The starting design was an antibody Fv whose heavy and light chain loops rested against the strands and loops near the C-terminal end of its target, a Streptomyces protein of peptidase inhibitor family I36.

Target: MRRAVHIKAAATALAGAAAFCLLKPAPAVASTAYGCDWPKVCFYLTGDDWSRRAPTAGYEDITRHFQELGPRSKGADWVFNSRNDDRALIRYTFGGRTGEVCLGPNKSLSLGAHTTVTHIKIEDSRAC

Starting design: VH: QVQLVQSGAEVKKPGSSVKVSCKASGYTFDNHFFNWVRQAPGQGLEWMGRVNDDYSLRDYAEKFKKRVTITADKSTSTAYMELSSLRSEDTAVYYCARALNLEGEIDYWGQGTLVTVSS VL: EIVLTQSPDFQSVTPKEKVTITCSANSAAYYMYWYQQKPDQSPKLWVHGTSKLASGVPSRFSGSGSGTDFTLTINSLEAEDAATYYCHHGESFYSTFGGGTKVEIK

Structure prediction before any mutation:
């Protein structure tokens, strides 16, 4: 049943850089998970956060409307969709313009230093 | 070690079409953007368009929008550019180029494919 | 659409002298990429993020600029630097190149 009941939004981004340095190391297969626990769509504020496999925020609810990103995800440089059957629509701004990108299951995306992600919508559909 | 290897040179007549291929190796053919850029003899670089591997992003330069189709085949790690209704001014070297992010930062270029359009 | 205007189109420079190449945008670009192209070769990434040298690029090169005006500088020209240099700006749905600047050894 791929129309899975969404998991409660219990898991949210960790805080504190000091806790990050002392927490459990990323899994050995970091390139496939990137430190992002299923079923989250994980955000990485910086390239360092991405390299350390340390997401700064995660979202897991399928919603009808776009959610505005919080301070630990807005403007992230990387996004990873750990879901297997659900796509994530990502809204962003660049030079005062607004754009939208579809991030399929198990895909990562580098936004670039001048692109600011602002919103997410997770949908119960795998295809972009 | 990243390589973009393009198909060979072609000679075409006006009004026909050409399809140039670009096979990628040395990295995961995933979450990258393929750009096509052409260069007429003695001229500068001209961006034609791009596609990502799942076709969710396709952008074409307005000049080429009605004549170009850019595609990718993930199973063979190959990108394609097809240009239709060829004219003599389409004579150029056609490059594929890998971009790392949505901002179009190109880090690797193919070797180029010469397309000559003459009657 | 942003239009990039490079200046000069061509310069012939004595070895060890300074080369300055400018790239002007008709509206704010925020950042610029630079590519080097030698005759019969593909372009190579030379400077990214306005001022970050690509791997293997000699430290005699530098990039700078902001807003609409960007510069590529060669502080002391070497023979192997003779090439055409292109500025490039990409956005999330289009990309454009400057007209190029050919640099020769005098």

All structures and changes in binding described here were predicted by computer, with nothing measured at the bench. Binder residues carry H: or L: for the heavy or light chain, target residues have no prefix, and numbering is sequential along each chain.

In CDR-H3, H:L102 lay against Y92, L109 and L111, while H:E103 hydrogen bonded to the loop from A113 to T115. H:F33 touched L109, and in CDR-H2, H:D53 formed a salt bridge with K107. The light chain met Y92, F94, G95 and H114, and paired L:E91 with R97.

The first step combined H:Y55I with H:E103D, and predicted affinity was higher. The tyrosine in CDR-H2 had lacked a lasting partner, whereas isoleucine settled against the hydrophobic strand residues V101 and L109. The shorter acid at H:103 kept its hydrogen bonds to the backbone of A113, H114 and T115, lost the one to the H114 side chain, and added contact with F94 and a backbone bond to L111. The salt bridge to K107 passed from H:D53 to H:D54. This design became the running best.

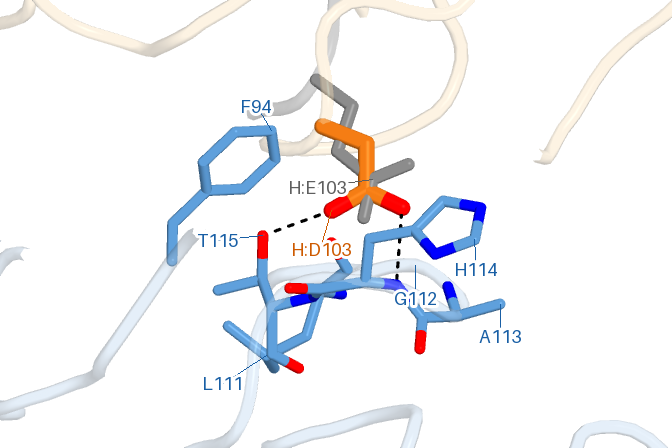
H:E103D, with the old side chain in gray, the new in orange, and target residues F94 and L111 to T115 in blue. Here and below, any dashes link polar atoms that lie close in one sampled model; the text counts only contacts that most of the models share.

Next, H:D103E restored the glutamate, leaving predicted binding about the same. Either acid could hold the backbone of the target loop, although some neighboring contacts differed. Since this variant differed from the start only by H:Y55I, the isoleucine probably supplied most of the earlier gain. The running best kept aspartate.

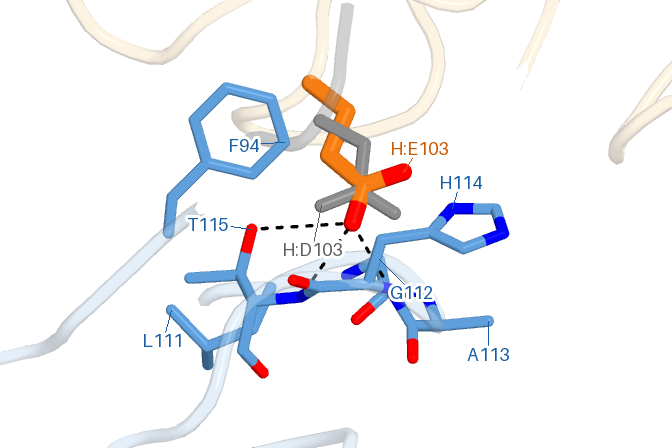
H:D103E beside target residues F94 and L111 to T115.

H:D54N had a large positive predicted effect. Asparagine gave up the salt bridge but stayed against K107, and gained a hydrogen bond to the S108 backbone and a backbone-to-backbone bond with G104. An amide can donate hydrogen bonds as well as accept them, which may suit this exposed backbone better than a charge does. The edit was carried forward.

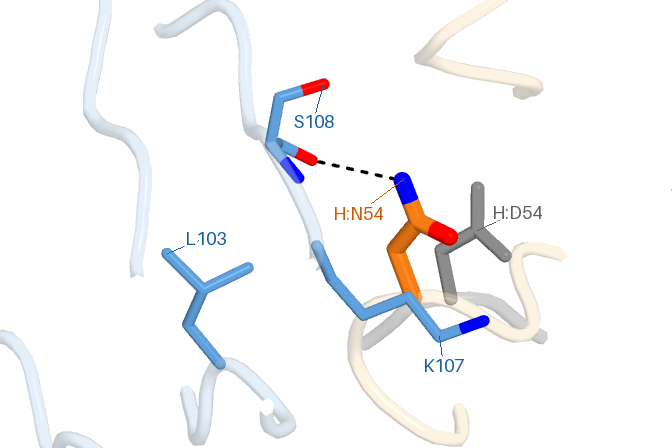
H:D54N with target residues L103, K107 and S108.

With H:N54R and H:L102Y together, predicted binding was much weaker, and the pair was dropped. The binder could no longer be placed reliably, so there were no new contacts to read. The asparagine had bonded to G104 and S108, and the leucine had fitted against Y92 and L111. Either larger replacement may have crowded its site.

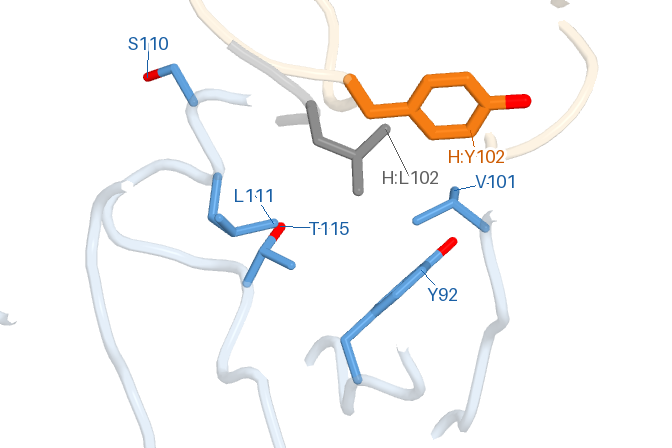
H:L102Y, overlaid on the earlier design's pose, with target residues Y92, V101, S110, L111 and T115.

The pairing of H:N54W and H:D103H was predicted to destabilize the complex greatly, and it gave no dependable binding arrangement. Both original residues had used small polar side chains to bond to target backbone. Aromatic rings plausibly could not reproduce that geometry, though this step could not apportion the loss.

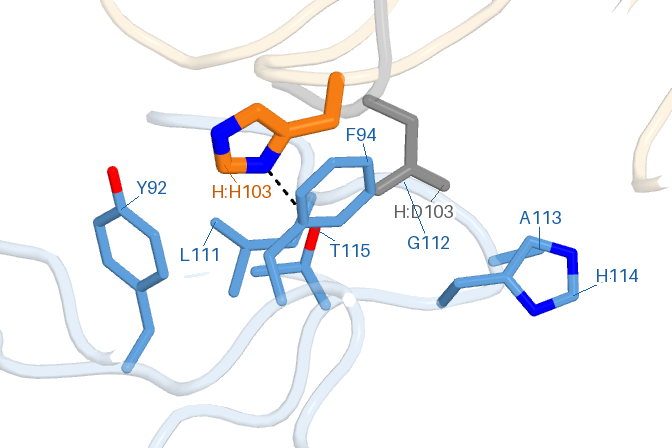
H:D103H near target residues Y92, F94 and L111 to T115.

H:I55G with L:Y30D lowered predicted affinity. Glycine lost the isoleucine's contacts with V101, C102, L103 and L109, while the light chain residue moved from G95 to H114. The binder shifted, and H:N54 left G104, K107 and S108 for C102 and C128. Removing a hydrophobic anchor may have let CDR-H2 slide, but the light chain edit could also have contributed. Neither was kept.

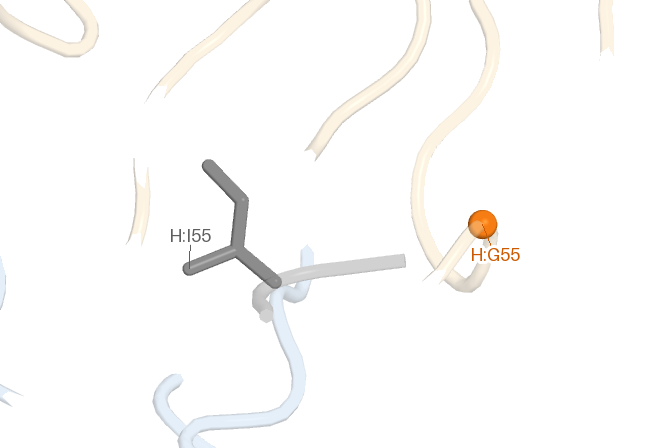
H:I55G, with the old binder overlaid on the new pose and no target residue near enough to draw.

The single edit H:A99S made no appreciable difference to predicted binding. Neither alanine nor serine at this CDR-H3 position engaged the target consistently. Elsewhere, H:D30 gained a salt bridge to K107 and H:D103 lost its backbone bond to L111. The running best stood.

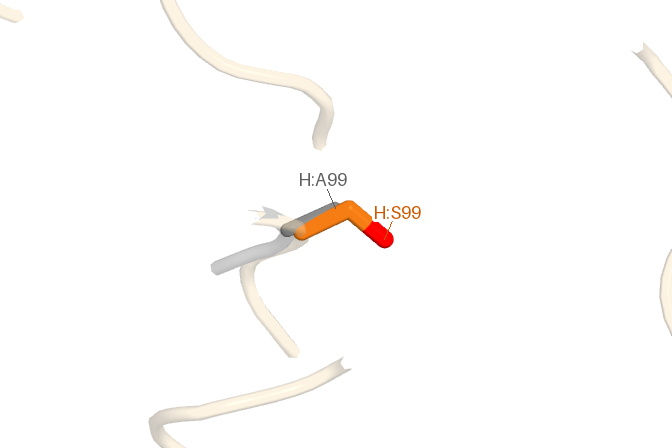
H:A99S, with no target residue within drawing range.

When H:S56E was joined by H:N101F, the predicted effect was strongly negative. The serine had touched C128, and the asparagine had lain along S110, L111 and G112. The variant's position on the target was too uncertain to interpret, so it is only a guess that these close approaches left little room for added charge or bulk.

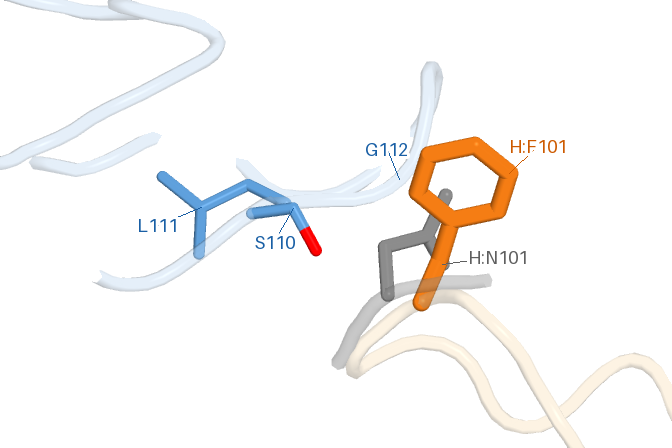
H:N101F alongside target residues S110, L111 and G112.

H:D103F, made alone, weakened predicted binding. The ring found aromatic partners in Y92 and F94, but the hydrogen bonds to the A113 to T115 loop disappeared, and H:N101 came away from S110, L111 and G112. New contacts from H:H32 to W78 and L:H48 to H114 did not make up the difference. A carboxylate is well suited to gathering backbone NH groups, and that role appeared to be worth more here than hydrophobic contact.

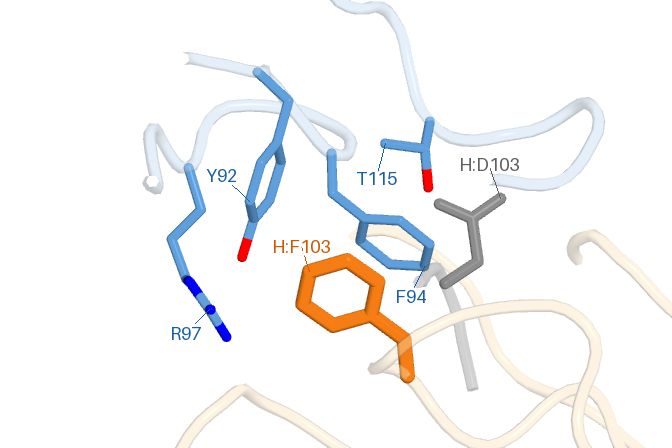
H:D103F, with the old binder overlaid on the new pose, near target residues Y92, F94, R97 and T115.

Predicted affinity after H:L102Y and H:D103A was far lower, and no trustworthy placement emerged. These neighbors had together held the stretch from S110 to T115. Alanine removed the hydrogen-bonding carboxylate, and tyrosine may have been too large for the leucine's space beside Y92. Either could account for the loss.

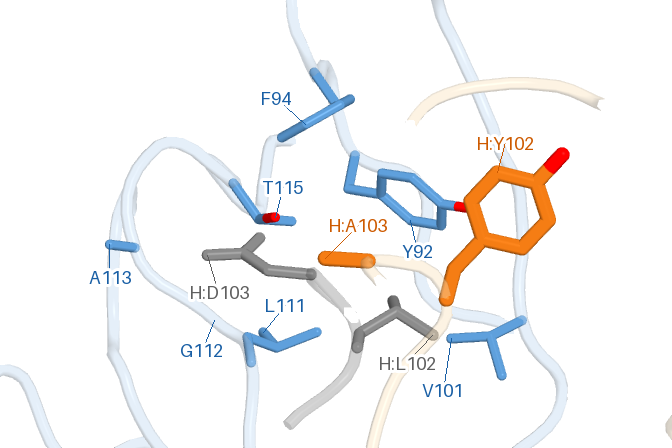
H:D103A and H:L102Y among target residues including Y92, F94, L111 and T115.

The next step, H:I55N plus L:S92E, was predicted to destabilize the complex severely. It put a polar amide where isoleucine had covered V101, L103 and L109, and a longer, charged side chain where serine had hydrogen bonded to Y92. Burying either is usually costly, but without a reliable model of the bound variant that explanation remained tentative.

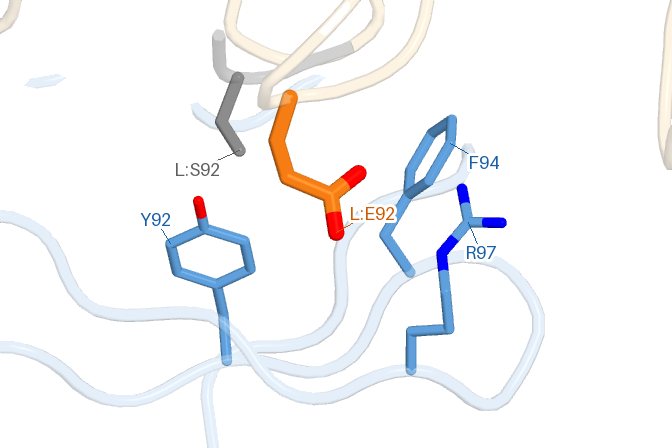
L:S92E with target residues Y92, F94 and R97.

Combining H:F33R and H:D103E made predicted binding much weaker. Arginine lost the phenylalanine's contact with L109 and found no stable substitute, and L:S92 lost its bond to Y92. Glutamate still held the target loop. Because that same acid swap had been neutral in an earlier background, suspicion fell mainly on H:F33R, although it was not tested alone.

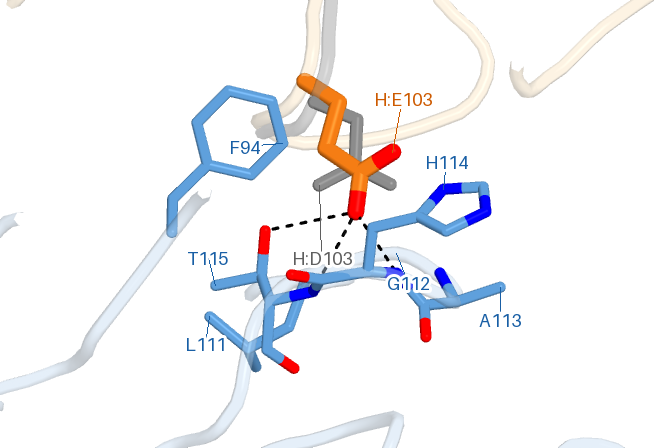
H:D103E next to target residues F94 and L111 to T115.

H:D30Y and L:G90D left predicted affinity essentially unchanged. Where aspartate had only grazed Y34 and S108, tyrosine lay against Y34, W50 and W78 and bonded through its backbone to S108. L:90 merely brushed F94 before and after. The added contacts thus brought no evident benefit in this pair, and neither edit was adopted.

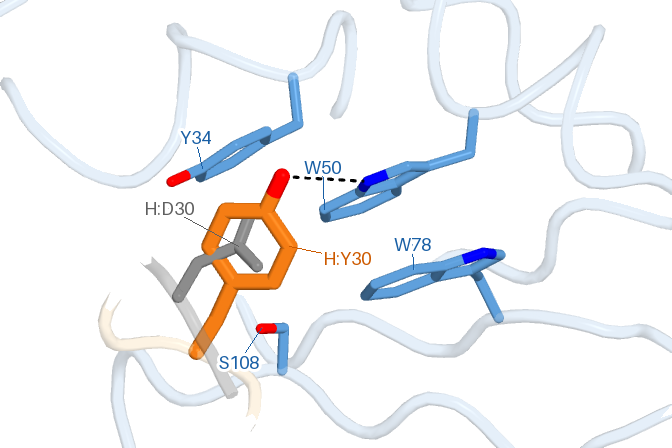
H:D30Y with target residues Y34, W50, W78 and S108.

On its own, H:N54W had a large negative predicted effect. Tryptophan still touched K107 but lost the hydrogen bonds to G104 and S108, and neighboring H:I55 came off C102, L103 and L109. The bulky ring seemed to prop CDR-H2 away from the strands, spoiling the next residue's fit as well as its own.

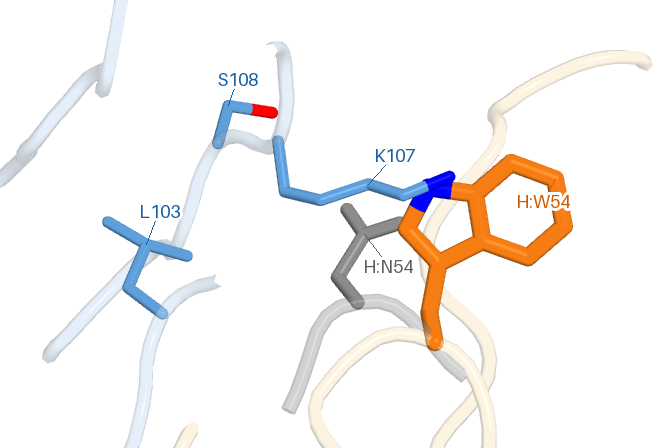
H:N54W beside target residues L103, K107 and S108.

Under H:L102V and L:Y30F, predicted affinity fell sharply. Valine kept Y92 and L111 and added L109, but lost the backbone bond to L111. Phenylalanine touched G95 just as tyrosine had. Valine branches close to the backbone and may have disturbed its pairing with the target, yet these modest contact changes did not explain so large a drop.

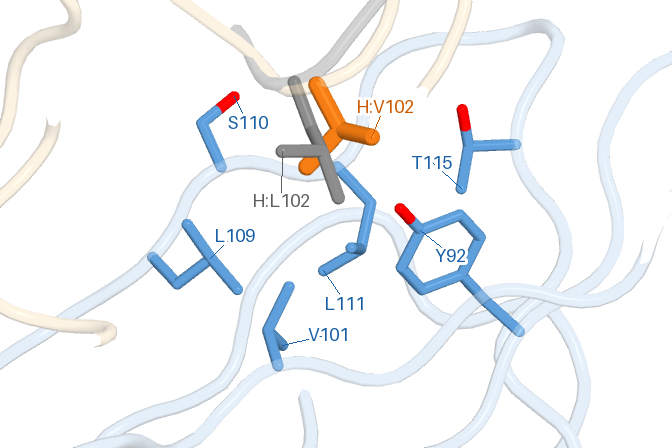
H:L102V among target residues Y92, V101, L109 to L111 and T115.

Two light chain edits, L:T50A and L:S92L, were predicted to stabilize the complex greatly. L:50 had no persistent target contact in either form, and leucine traded the serine's hydrogen bond to Y92 for glancing contact with Y92 and V101. Elsewhere, H:D103 gained contact with F94 and L:E91 settled against R97. The surrounding loops may have seated better, but the edited residues' own contacts explained little, and neither edit could be credited alone. Both entered the running best.

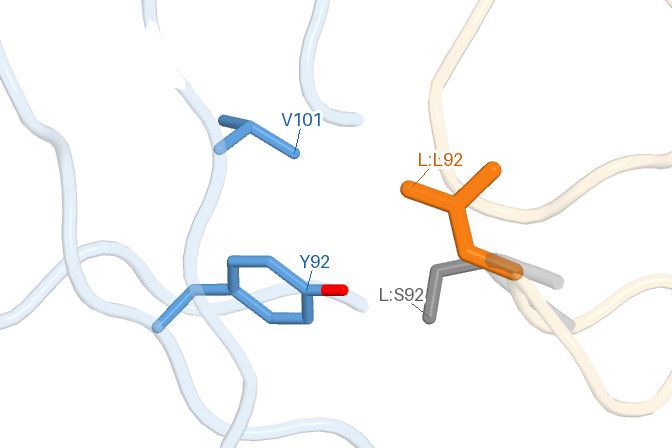
L:S92L near target residues Y92 and V101.

From that design, H:I55V with L:L92M gave much weaker predicted binding. Valine reached the same residues as isoleucine, while methionine turned from Y92 and V101 toward R97 and T98. H:D103 lost F94, L:A28 lost its backbone bond to R97, and L:Y30 lost G96. The pattern suggested a disturbance around the light chain, though looser packing by valine could not be excluded.

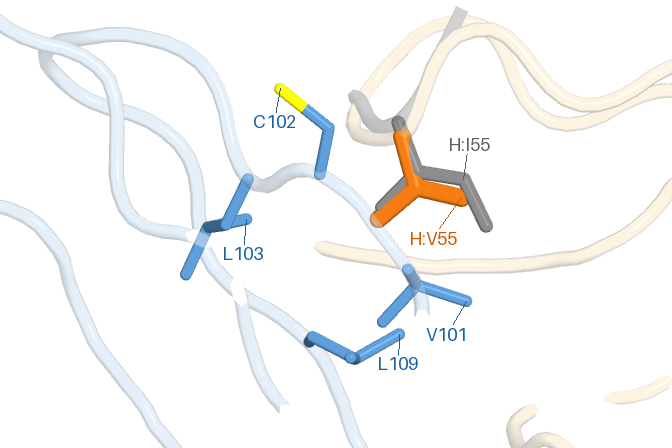
H:I55V against target residues V101, C102, L103 and L109.

The best design overall therefore carried H:D54N, H:Y55I, H:E103D, L:T50A and L:S92L. Its predicted binding was far stronger than that of the start, and its interface was modelled with confidence.

Final design: VH: QVQLVQSGAEVKKPGSSVKVSCKASGYTFDNHFFNWVRQAPGQGLEWMGRVNDNISLRDYAEKFKKRVTITADKSTSTAYMELSSLRSEDTAVYYCARALNLDGEIDYWGQGTLVTVSS VL: EIVLTQSPDFQSVTPKEKVTITCSANSAAYYMYWYQQKPDQSPKLWVHGASKLASGVPSRFSGSGSGTDFTLTINSLEAEDAATYYCHHGELFYSTFGGGTKVEIK

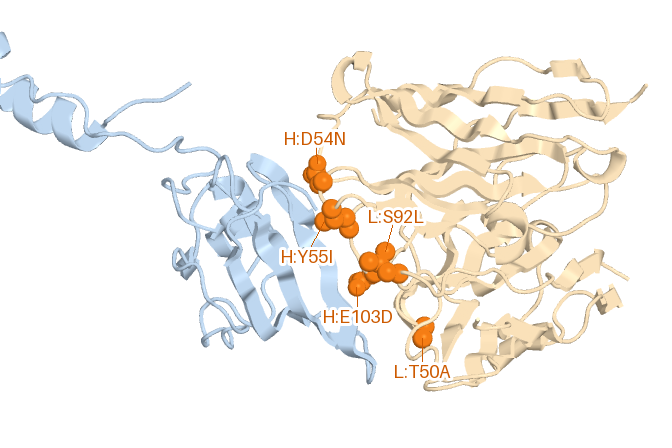
The whole final complex, with the target in pale blue, the binder in pale orange and side chains that differ from the start as orange spheres.

For this target, the predictions favor a binder that hydrogen bonds to exposed backbone while covering the hydrophobic side chains beside it. In CDR-H2, that means a small amide at H:54, facing G104 and S108, and isoleucine at H:55, over V101, C102, L103 and L109. In CDR-H3, it means an acid at H:103, either aspartate or glutamate, for the A113 to T115 loop. With less certainty, because the evidence came from paired edits, they favor leucine at H:102 against Y92 and L111, phenylalanine at H:33 on L109, small polar residues at H:56 and H:101, and alanine at L:50 together with leucine at L:92. The light chain completes the modelled interface with aromatic residues around F94 and a salt bridge from L:E91 to R97.

The predictions argue against bulk or negative charge at H:54 and against removing the acid at H:103. Paired edits also caution against shrinking H:55 or making it polar, resizing H:102, putting arginine at H:33, and placing glutamate or methionine at L:92.